Mutating an antibody Fv against a bacterial DsrE/DsrF-like protein

A glutamate sat on a helix of the target, a bacterial DsrE/DsrF-like family protein, offering its negative charge beside a patch of leucines. Every structure and every effect on binding described here was computed rather than measured.

Target sequence: MTDPITFTRHATILSSNIMQDTAILFTNEGLGQADRALRLKLAENFLLTLVENDTPPKSILFYGDGVKLCIVGSNCIDALLLLQEAGVPLILCRTCLEYYGLIDRVVVGQIGNMLQITEAMKSAGKVITV

Starting antibody: VH: QVQLVQSGAEVKKPGASVKVSCKASGYNLTNYAIHWVRQAPGQGLEYMGWIFPKLGFTNYAQKFQGRVTMTRDTSISTVYMEVRRLRSDDTAVYYCATSVYYTDVWGQGTLVTVSS VL: DIVMTQSPSSLSASVGDRVTITCRASQNINNNLHWYQHEPGKAPKLLIYAASSLAGGVTSRFSGSGSGTDFTLTISTLQPEDFATYYCLQTRGFRRTFGGGTKVDIK

Modelled complex:
Amino acid sequence: MTDPITFTRHATILSSNIMQDTAILFTNEGLGQADRALRLKLAENFLLTLVENDTPPKSILFYGDGVKLCIVGSNCIDALLLLQEAGVPLILCRTCLEYYGLIDRVVVGQIGNMLQITEAMKSAGKVITV
Amino acid sequence: QVQLVQSGAEVKKPGASVKVSCKASGYNLTNYAIHWVRQAPGQGLEYMGWIFPKLGFTNYAQKFQGRVTMTRDTSISTVYMEVRRLRSDDTAVYYCATSVYYTDVWGQGTLVTVSS
Amino acid sequence: DIVMTQSPSSLSASVGDRVTITCRASQNINNNLHWYQHEPGKAPKLLIYAASSLAGGVTSRFSGSGSGTDFTLTISTLQPEDFATYYCLQTRGFRRTFGGGTKVDIK
């Protein structure tokens, strides 16, 4: 772990207002386009950065392969649990979970529908697809 | 049954430090943050901060930055909260707490008395 | 840190009264507001979580409402065991904040 406390706190103050109105959207199992192992490592690092910088987003949304980050065995579970405890809504697409047979494997977040995900996107000032 | 059991009451002099332990049982300590809350005599509840034992991440309320350190020993399912440079207004009952599936669990409280 | 302003700081009431307690947050906390009952010498007890959800084992005389910045705890018919101090707690973000408390005394 880095020790970013002093620098990160100044950056956190400046960025926290923007992030509080931002929805983060995961459409893939991981961050971006890369080998699966790298995508998953980047996703964990990204989420932990939100925790370490004290910059919780307005919401985190998951559809497509993104729902796989919230199931048992995911390397993102710890970071997502911390964000959920900080009051960040984590909304997973039910249709996607049903398609993959993963409903019973969800360990963090709430199972929602596309209407809820669409409303979360519309109510945010910014949506970032990662 | 989920339980948090705290160390016993302590009497300290101003300038000393106190370290209160909080031992978890009935669940995996590493999966949930442990929060610390205190109440001084005649005062309301005051939030101090939290530790996430698995990763060792901590966050302290602004008032306690620089004087409070939270640590853990996951091998014995225990977290610790230390207050340094004690003052008389640090006299309080200190609680550890966690939330497991929307069920709050609180330790029994630890009275720390700071007097000359 | 987010400031929680709780009112009133104290009140006197009789058994059977309806009691209303409010908390106001210094910024939007969505529904991340919880209500606790606290008696001296005991650990705080969760009554309401997420603004309006009743905690397990808690009587339905307690109810919560509100979202955003303004929140209310209501005790519909005060009982002898309800004379205690009540606190709101906000949990939006990684730092939590209690309101100042409301002591409910017998009239």

Numbering runs sequentially along each chain. Antibody residues are labelled heavy or light, and all others belong to the target. In the starting model that glutamate, E85, met heavy H35 and light R96, while heavy W50 lay against L82 and heavy K54 formed a salt bridge with D78. Each round mutated the parent sequence, the best design up to that point.

Round 1 combined heavy F57Y and light F94P. Heavy F57 had rested on L48, V51 and E52, and light F94 on V51, D54, P56, L82, L83 and A86. The pair was expected to weaken the complex greatly. No reliable pose emerged, and although both mutations altered rings on a largely hydrophobic surface, their effects could not be separated.

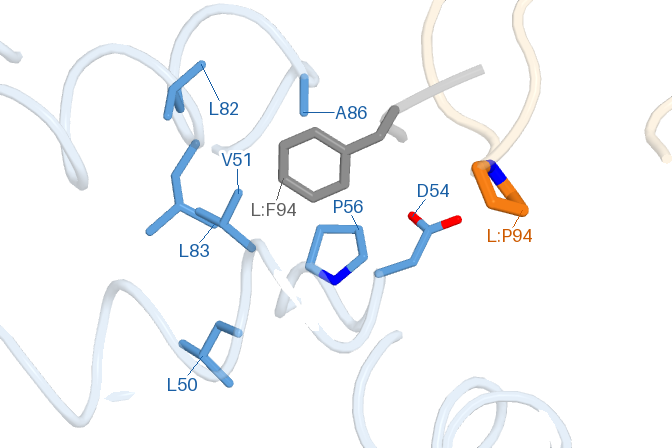
Light F94P, laid onto the parent's pose near V51, P56 and L82, with the old side chain gray, the new one orange and target residues blue. Throughout, dashed lines are the polar contacts of just the one model drawn; only those that persist from model to model count as bonds in the text.

Round 2 tried light A55Q, at a CDR-L2 position without steady target contact. Carrying it, the antibody roughly matched the parent sequence in predicted binding. The glutamine found no partner either, and was not kept.

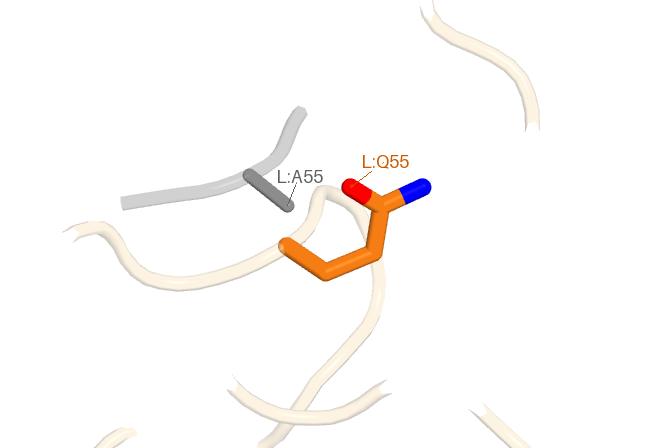
Light A55Q, with no target residue near enough to draw.

Round 3 joined heavy F57Y with light G93D and R96Y. Heavy F57 had covered L48, V51 and E52, light G93 had hydrogen-bonded backbone to backbone with A86, and light R96 had formed a salt bridge with E85. The computed verdict was strongly destabilizing. The variant could not be placed with confidence; trading a positive charge for a negative one near an acidic surface may have contributed.

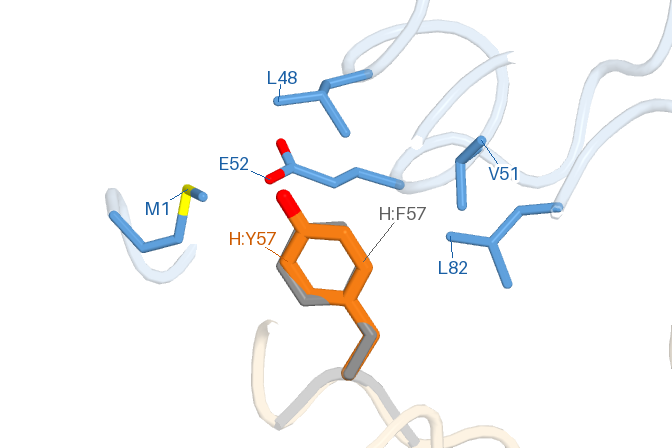
Heavy F57Y, laid onto the parent's pose beside L48, V51 and E52.

Round 4 paired heavy L55F with light R95L. Heavy L55 had grazed L48 and D78, and light R95 had grazed D54. In short, binding was predicted to be worse. The new phenylalanine packed against L48 and D78 and light R92 bonded to the G87 backbone, but light L95 had no steady contact and light F94 lost L83. The added packing apparently did not offset the losses.

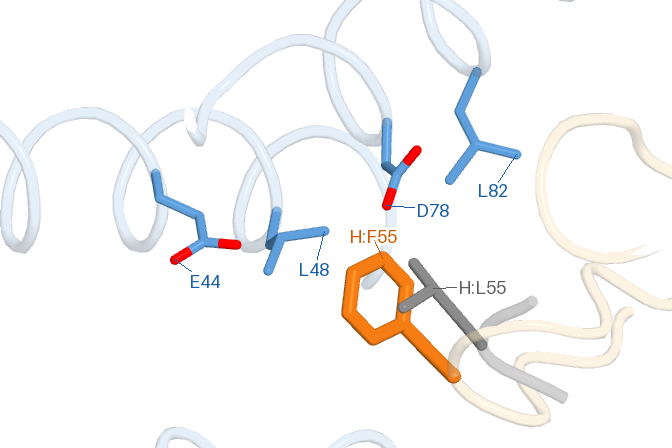
Heavy L55F beside L48 and D78.

Round 5 introduced heavy F52L, light Q27F and light R96N. Heavy F52 had lain against D78 and L82, light Q27 had brushed Q20, and light R96 had paired with E85. The modelled interaction suffered badly. No dependable pose remained, perhaps because an aromatic contact and a salt bridge were removed together.

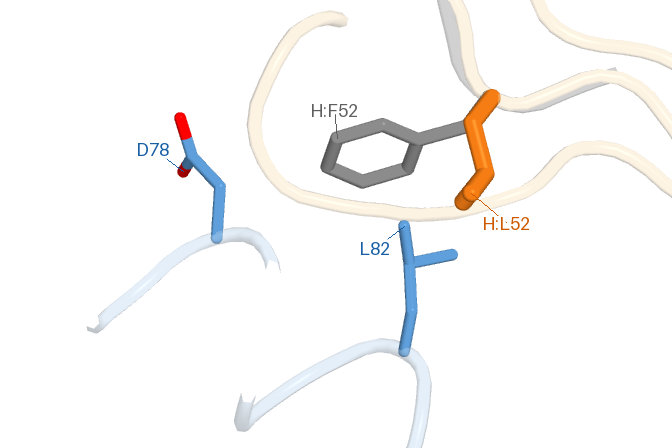
Heavy F52L, laid onto the parent's pose near D78 and L82.

Round 6 tested light F94P alone, replacing the CDR-L3 ring nestled among V51, P56, L82 and their neighbours. It was expected to weaken the complex severely. This single mutation was enough to leave the pose unresolved. Proline has little reach, lacks a backbone NH and constrains the loop, any of which could explain the result.

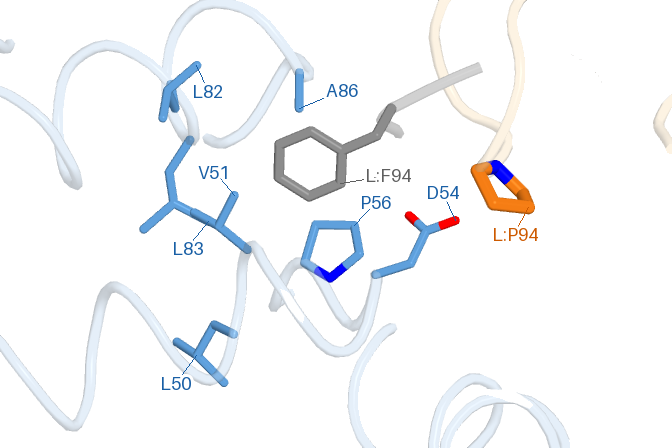
Light F94P, laid onto the parent's pose among V51, D54, P56 and A86.

Round 7 combined heavy A33N, heavy H35N and light R92Y. Heavy A33 had just reached E85, heavy H35 had hydrogen-bonded to it, and light R92 had lain on P56 while bonding to the P57 backbone. With these, the predicted interaction was far weaker than that of the parent sequence. No trustworthy pose showed which mutation mattered most.

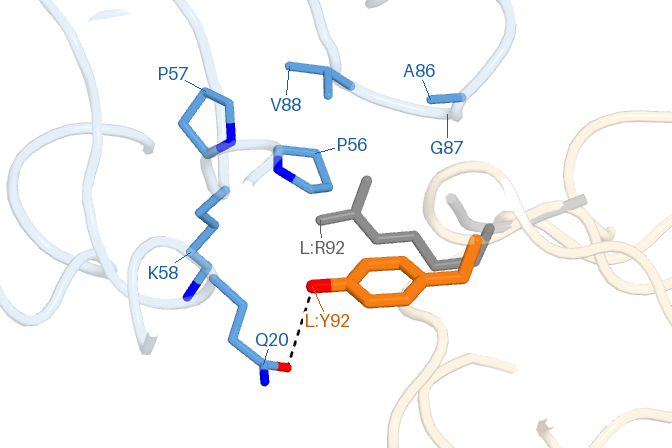
Light R92Y near P56, P57 and G87.

Round 8 made heavy F52Y, heavy L55P and light R96G. Heavy F52 had contacted D78 and L82, heavy L55 had skimmed L48 and D78, and light R96 had bridged to E85. The prediction judged the set highly destabilizing. The pose was again uncertain. Losing the arginine or putting proline in CDR-H2 could each have been responsible, so little was learned about the tyrosine.

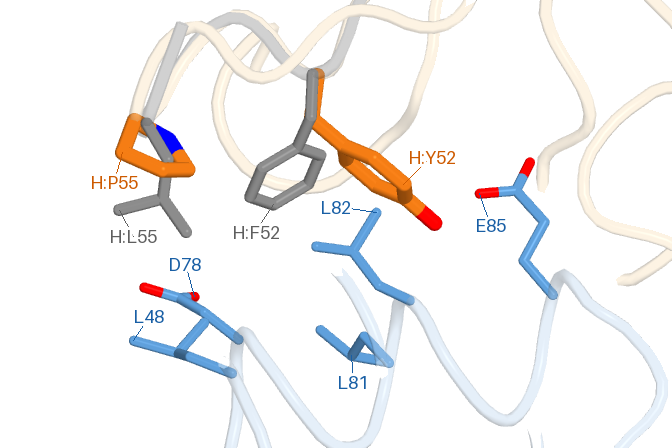
Heavy F52Y and L55P, laid onto the parent's pose near L48, D78 and L82.

Round 9 tried heavy P53S, heavy D104E and light S53K, all at positions without steady target contact. Put briefly, little change in binding was predicted. Heavy F57 picked up L82, but the new residues stayed clear of the target, which probably explains the indifference. The starting antibody remained the parent sequence.

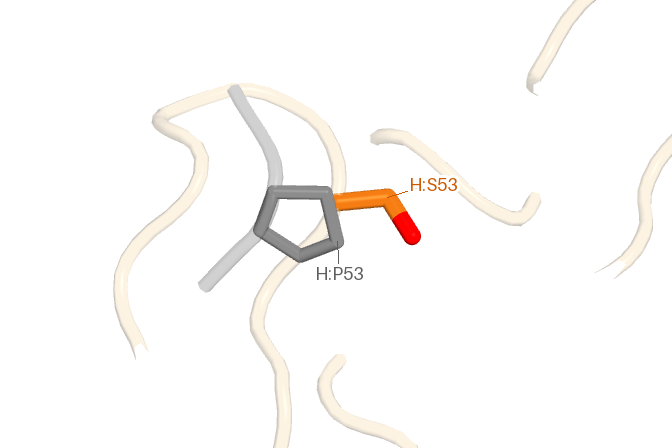
Heavy P53S, with no target residue close enough to show.

Round 10 paired heavy N31G and A33V in CDR-H1, where the old residues had only grazed L81 and E85, respectively. The computed interaction benefited, and both mutations entered the parent sequence. The glycine still only brushed L81, but the valine packed against E85, and light R96 added a hydrogen bond to that glutamate's backbone. Valine's two extra methyl groups plausibly filled a gap, though neither mutation was tested alone.

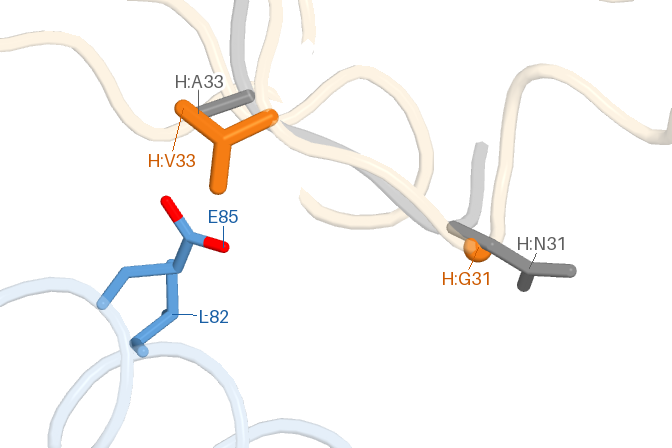
Heavy A33V and N31G, with L82 and E85 drawn.

Round 11 tested light F94M, whose ring now rested on V51, D54, P56 and A86. It was expected to strengthen the complex and was carried forward. Methionine gave up P56 but kept the other three and made a backbone hydrogen bond to D54, while light N28 gained a backbone hydrogen bond to Q20. Unlike proline, a long, flexible hydrophobic side chain could apparently fill this space while leaving the backbone free to bond.

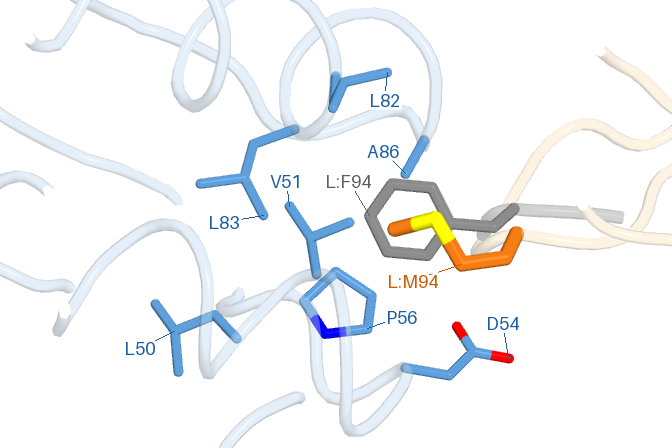
Light F94M among V51, D54, P56 and A86.

Round 12 combined the reversion heavy V33A with light R96I. Heavy V33 had packed on E85, and light R96 had held both its side chain and its backbone. So mutated, the antibody formed a much weaker predicted interaction than the parent sequence. No convincing pose was found, consistent with stripping two supports from one glutamate.

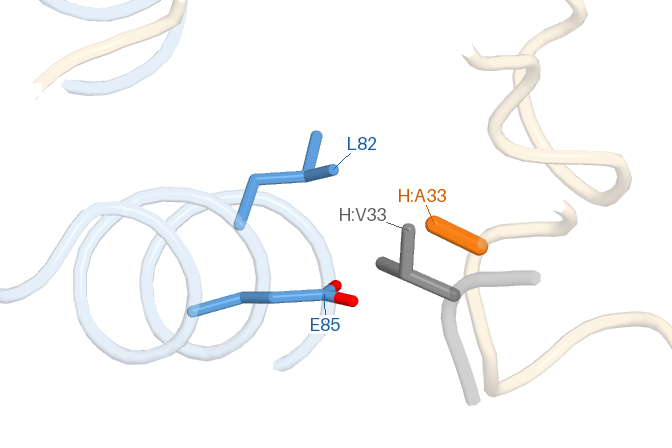
Heavy V33A near L82 and E85.

Round 13 made light G93S and R96I, at the residues bonded to the A86 backbone and to E85, respectively. The modelled effect was sharply destabilizing. The pose could not be established even with heavy V33 present. Isoleucine cannot answer a carboxylate's charge, making it a likely cause, although the serine may have added strain.

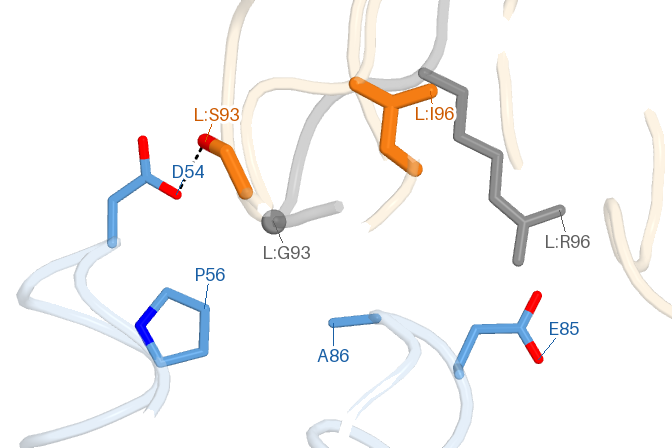
Light G93S and R96I near D54, P56, E85 and A86.

Round 14 isolated light R96N, replacing the arginine that gave E85 a salt bridge and a backbone hydrogen bond. The short answer was much worse predicted binding. Asparagine made no steady contact, and heavy L55 slipped off D78. Polarity alone seemed insufficient without arginine's length and charge, which fitted the poor showing of every variant with tyrosine, glycine, isoleucine or asparagine here.

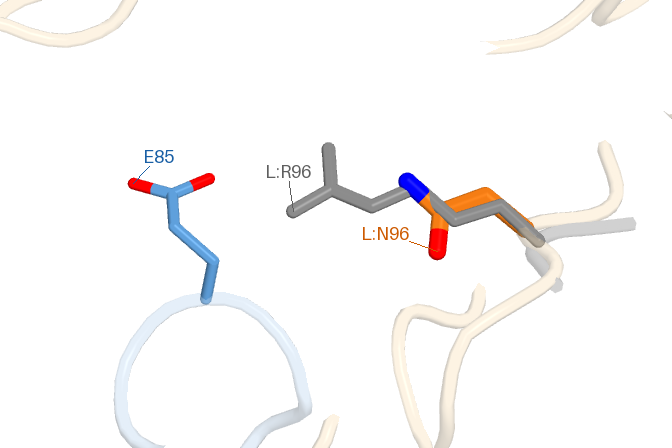
Light R96N, with E85 drawn.

Round 15 paired heavy H35N with light G93I, at residues that had hydrogen-bonded to E85 and the A86 backbone, respectively. The predicted interaction suffered greatly. Neither replacement held the target, and the pose shifted: heavy F57 gained V51 and E52, but heavy F52 lost L81, heavy L55 lost D78 and light N28 lost Q20. Glycine may allow a close backbone approach that side chains obstruct, though light G93 was never mutated alone.

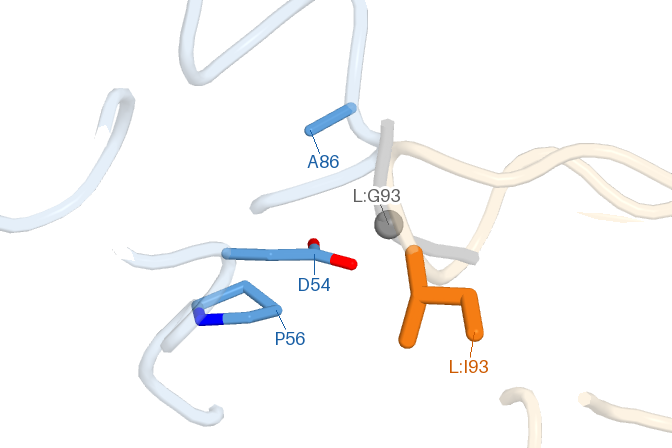
Light G93I near D54, P56 and A86.

Round 16 combined heavy F52Y, heavy F57I and the reversion light M94F. Heavy F52 had lain on D78, L81 and L82, heavy F57 on L48 and L82, and light M94 on V51, D54 and A86, with a backbone bond to D54. Together they were expected to strengthen the complex, and all were kept.

The tyrosine preserved the old packing and added a hydrogen bond to D78, the isoleucine touched the target only lightly, and light F94 regained P56 without the D54 bond. Light R95 formed a salt bridge with D54, and light R92 exchanged a backbone partner, P56, for A86. The bonds from heavy H35 to E85 and light N28 to Q20 disappeared. Better pairing with the two aspartates may explain the gain, but no single mutation could be credited.

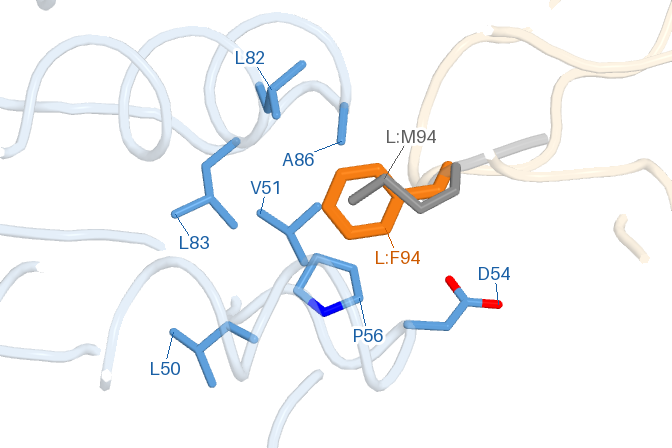
Light M94F among V51, D54, P56 and A86.

That variant was the best overall, with a confidently modelled interface and far better predicted binding than the start. It carried heavy N31G, A33V, F52Y and F57I, and its light chain had returned to the original.

Final antibody: VH: QVQLVQSGAEVKKPGASVKVSCKASGYNLTGYVIHWVRQAPGQGLEYMGWIYPKLGITNYAQKFQGRVTMTRDTSISTVYMEVRRLRSDDTAVYYCATSVYYTDVWGQGTLVTVSS VL: DIVMTQSPSSLSASVGDRVTITCRASQNINNNLHWYQHEPGKAPKLLIYAASSLAGGVTSRFSGSGSGTDFTLTISTLQPEDFATYYCLQTRGFRRTFGGGTKVDIK

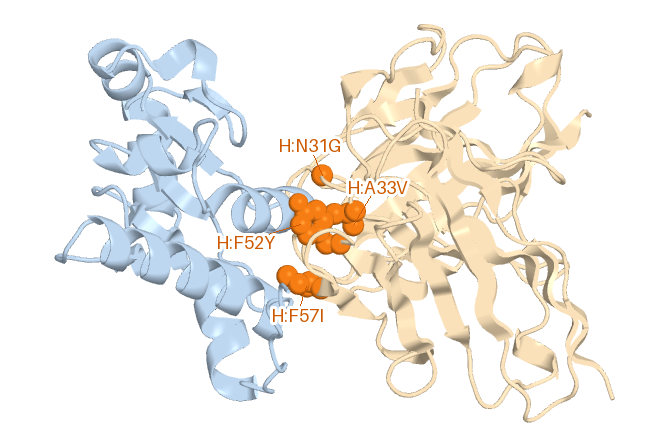
The final complex, with the target pale blue, the antibody pale orange and the mutated side chains as orange spheres.

The predictions favored surrounding E85 with a long, positive arginine at light 96 and a compact hydrophobic valine at heavy 33, joined in the final model by a hydrogen bond from heavy S99, while heavy Y101 engaged Q84. They favored a large hydrophobic side chain, phenylalanine or methionine, at light 94 against V51 and A86, with glycine retained at light 93. Aromatic rings at heavy 50 and 52 covered L82, and the acidic edges were met by heavy Y52 and K54 at D78 and light R95 at D54, although that arginine also lay near the like-charged R9.

The clearest things to avoid, each predicted to be very costly alone, were replacing light R96 with a short, neutral residue and placing proline at light 94. Side chains at light 93 were suspect on less direct evidence, and mutations at positions out of the target's reach made little computed difference.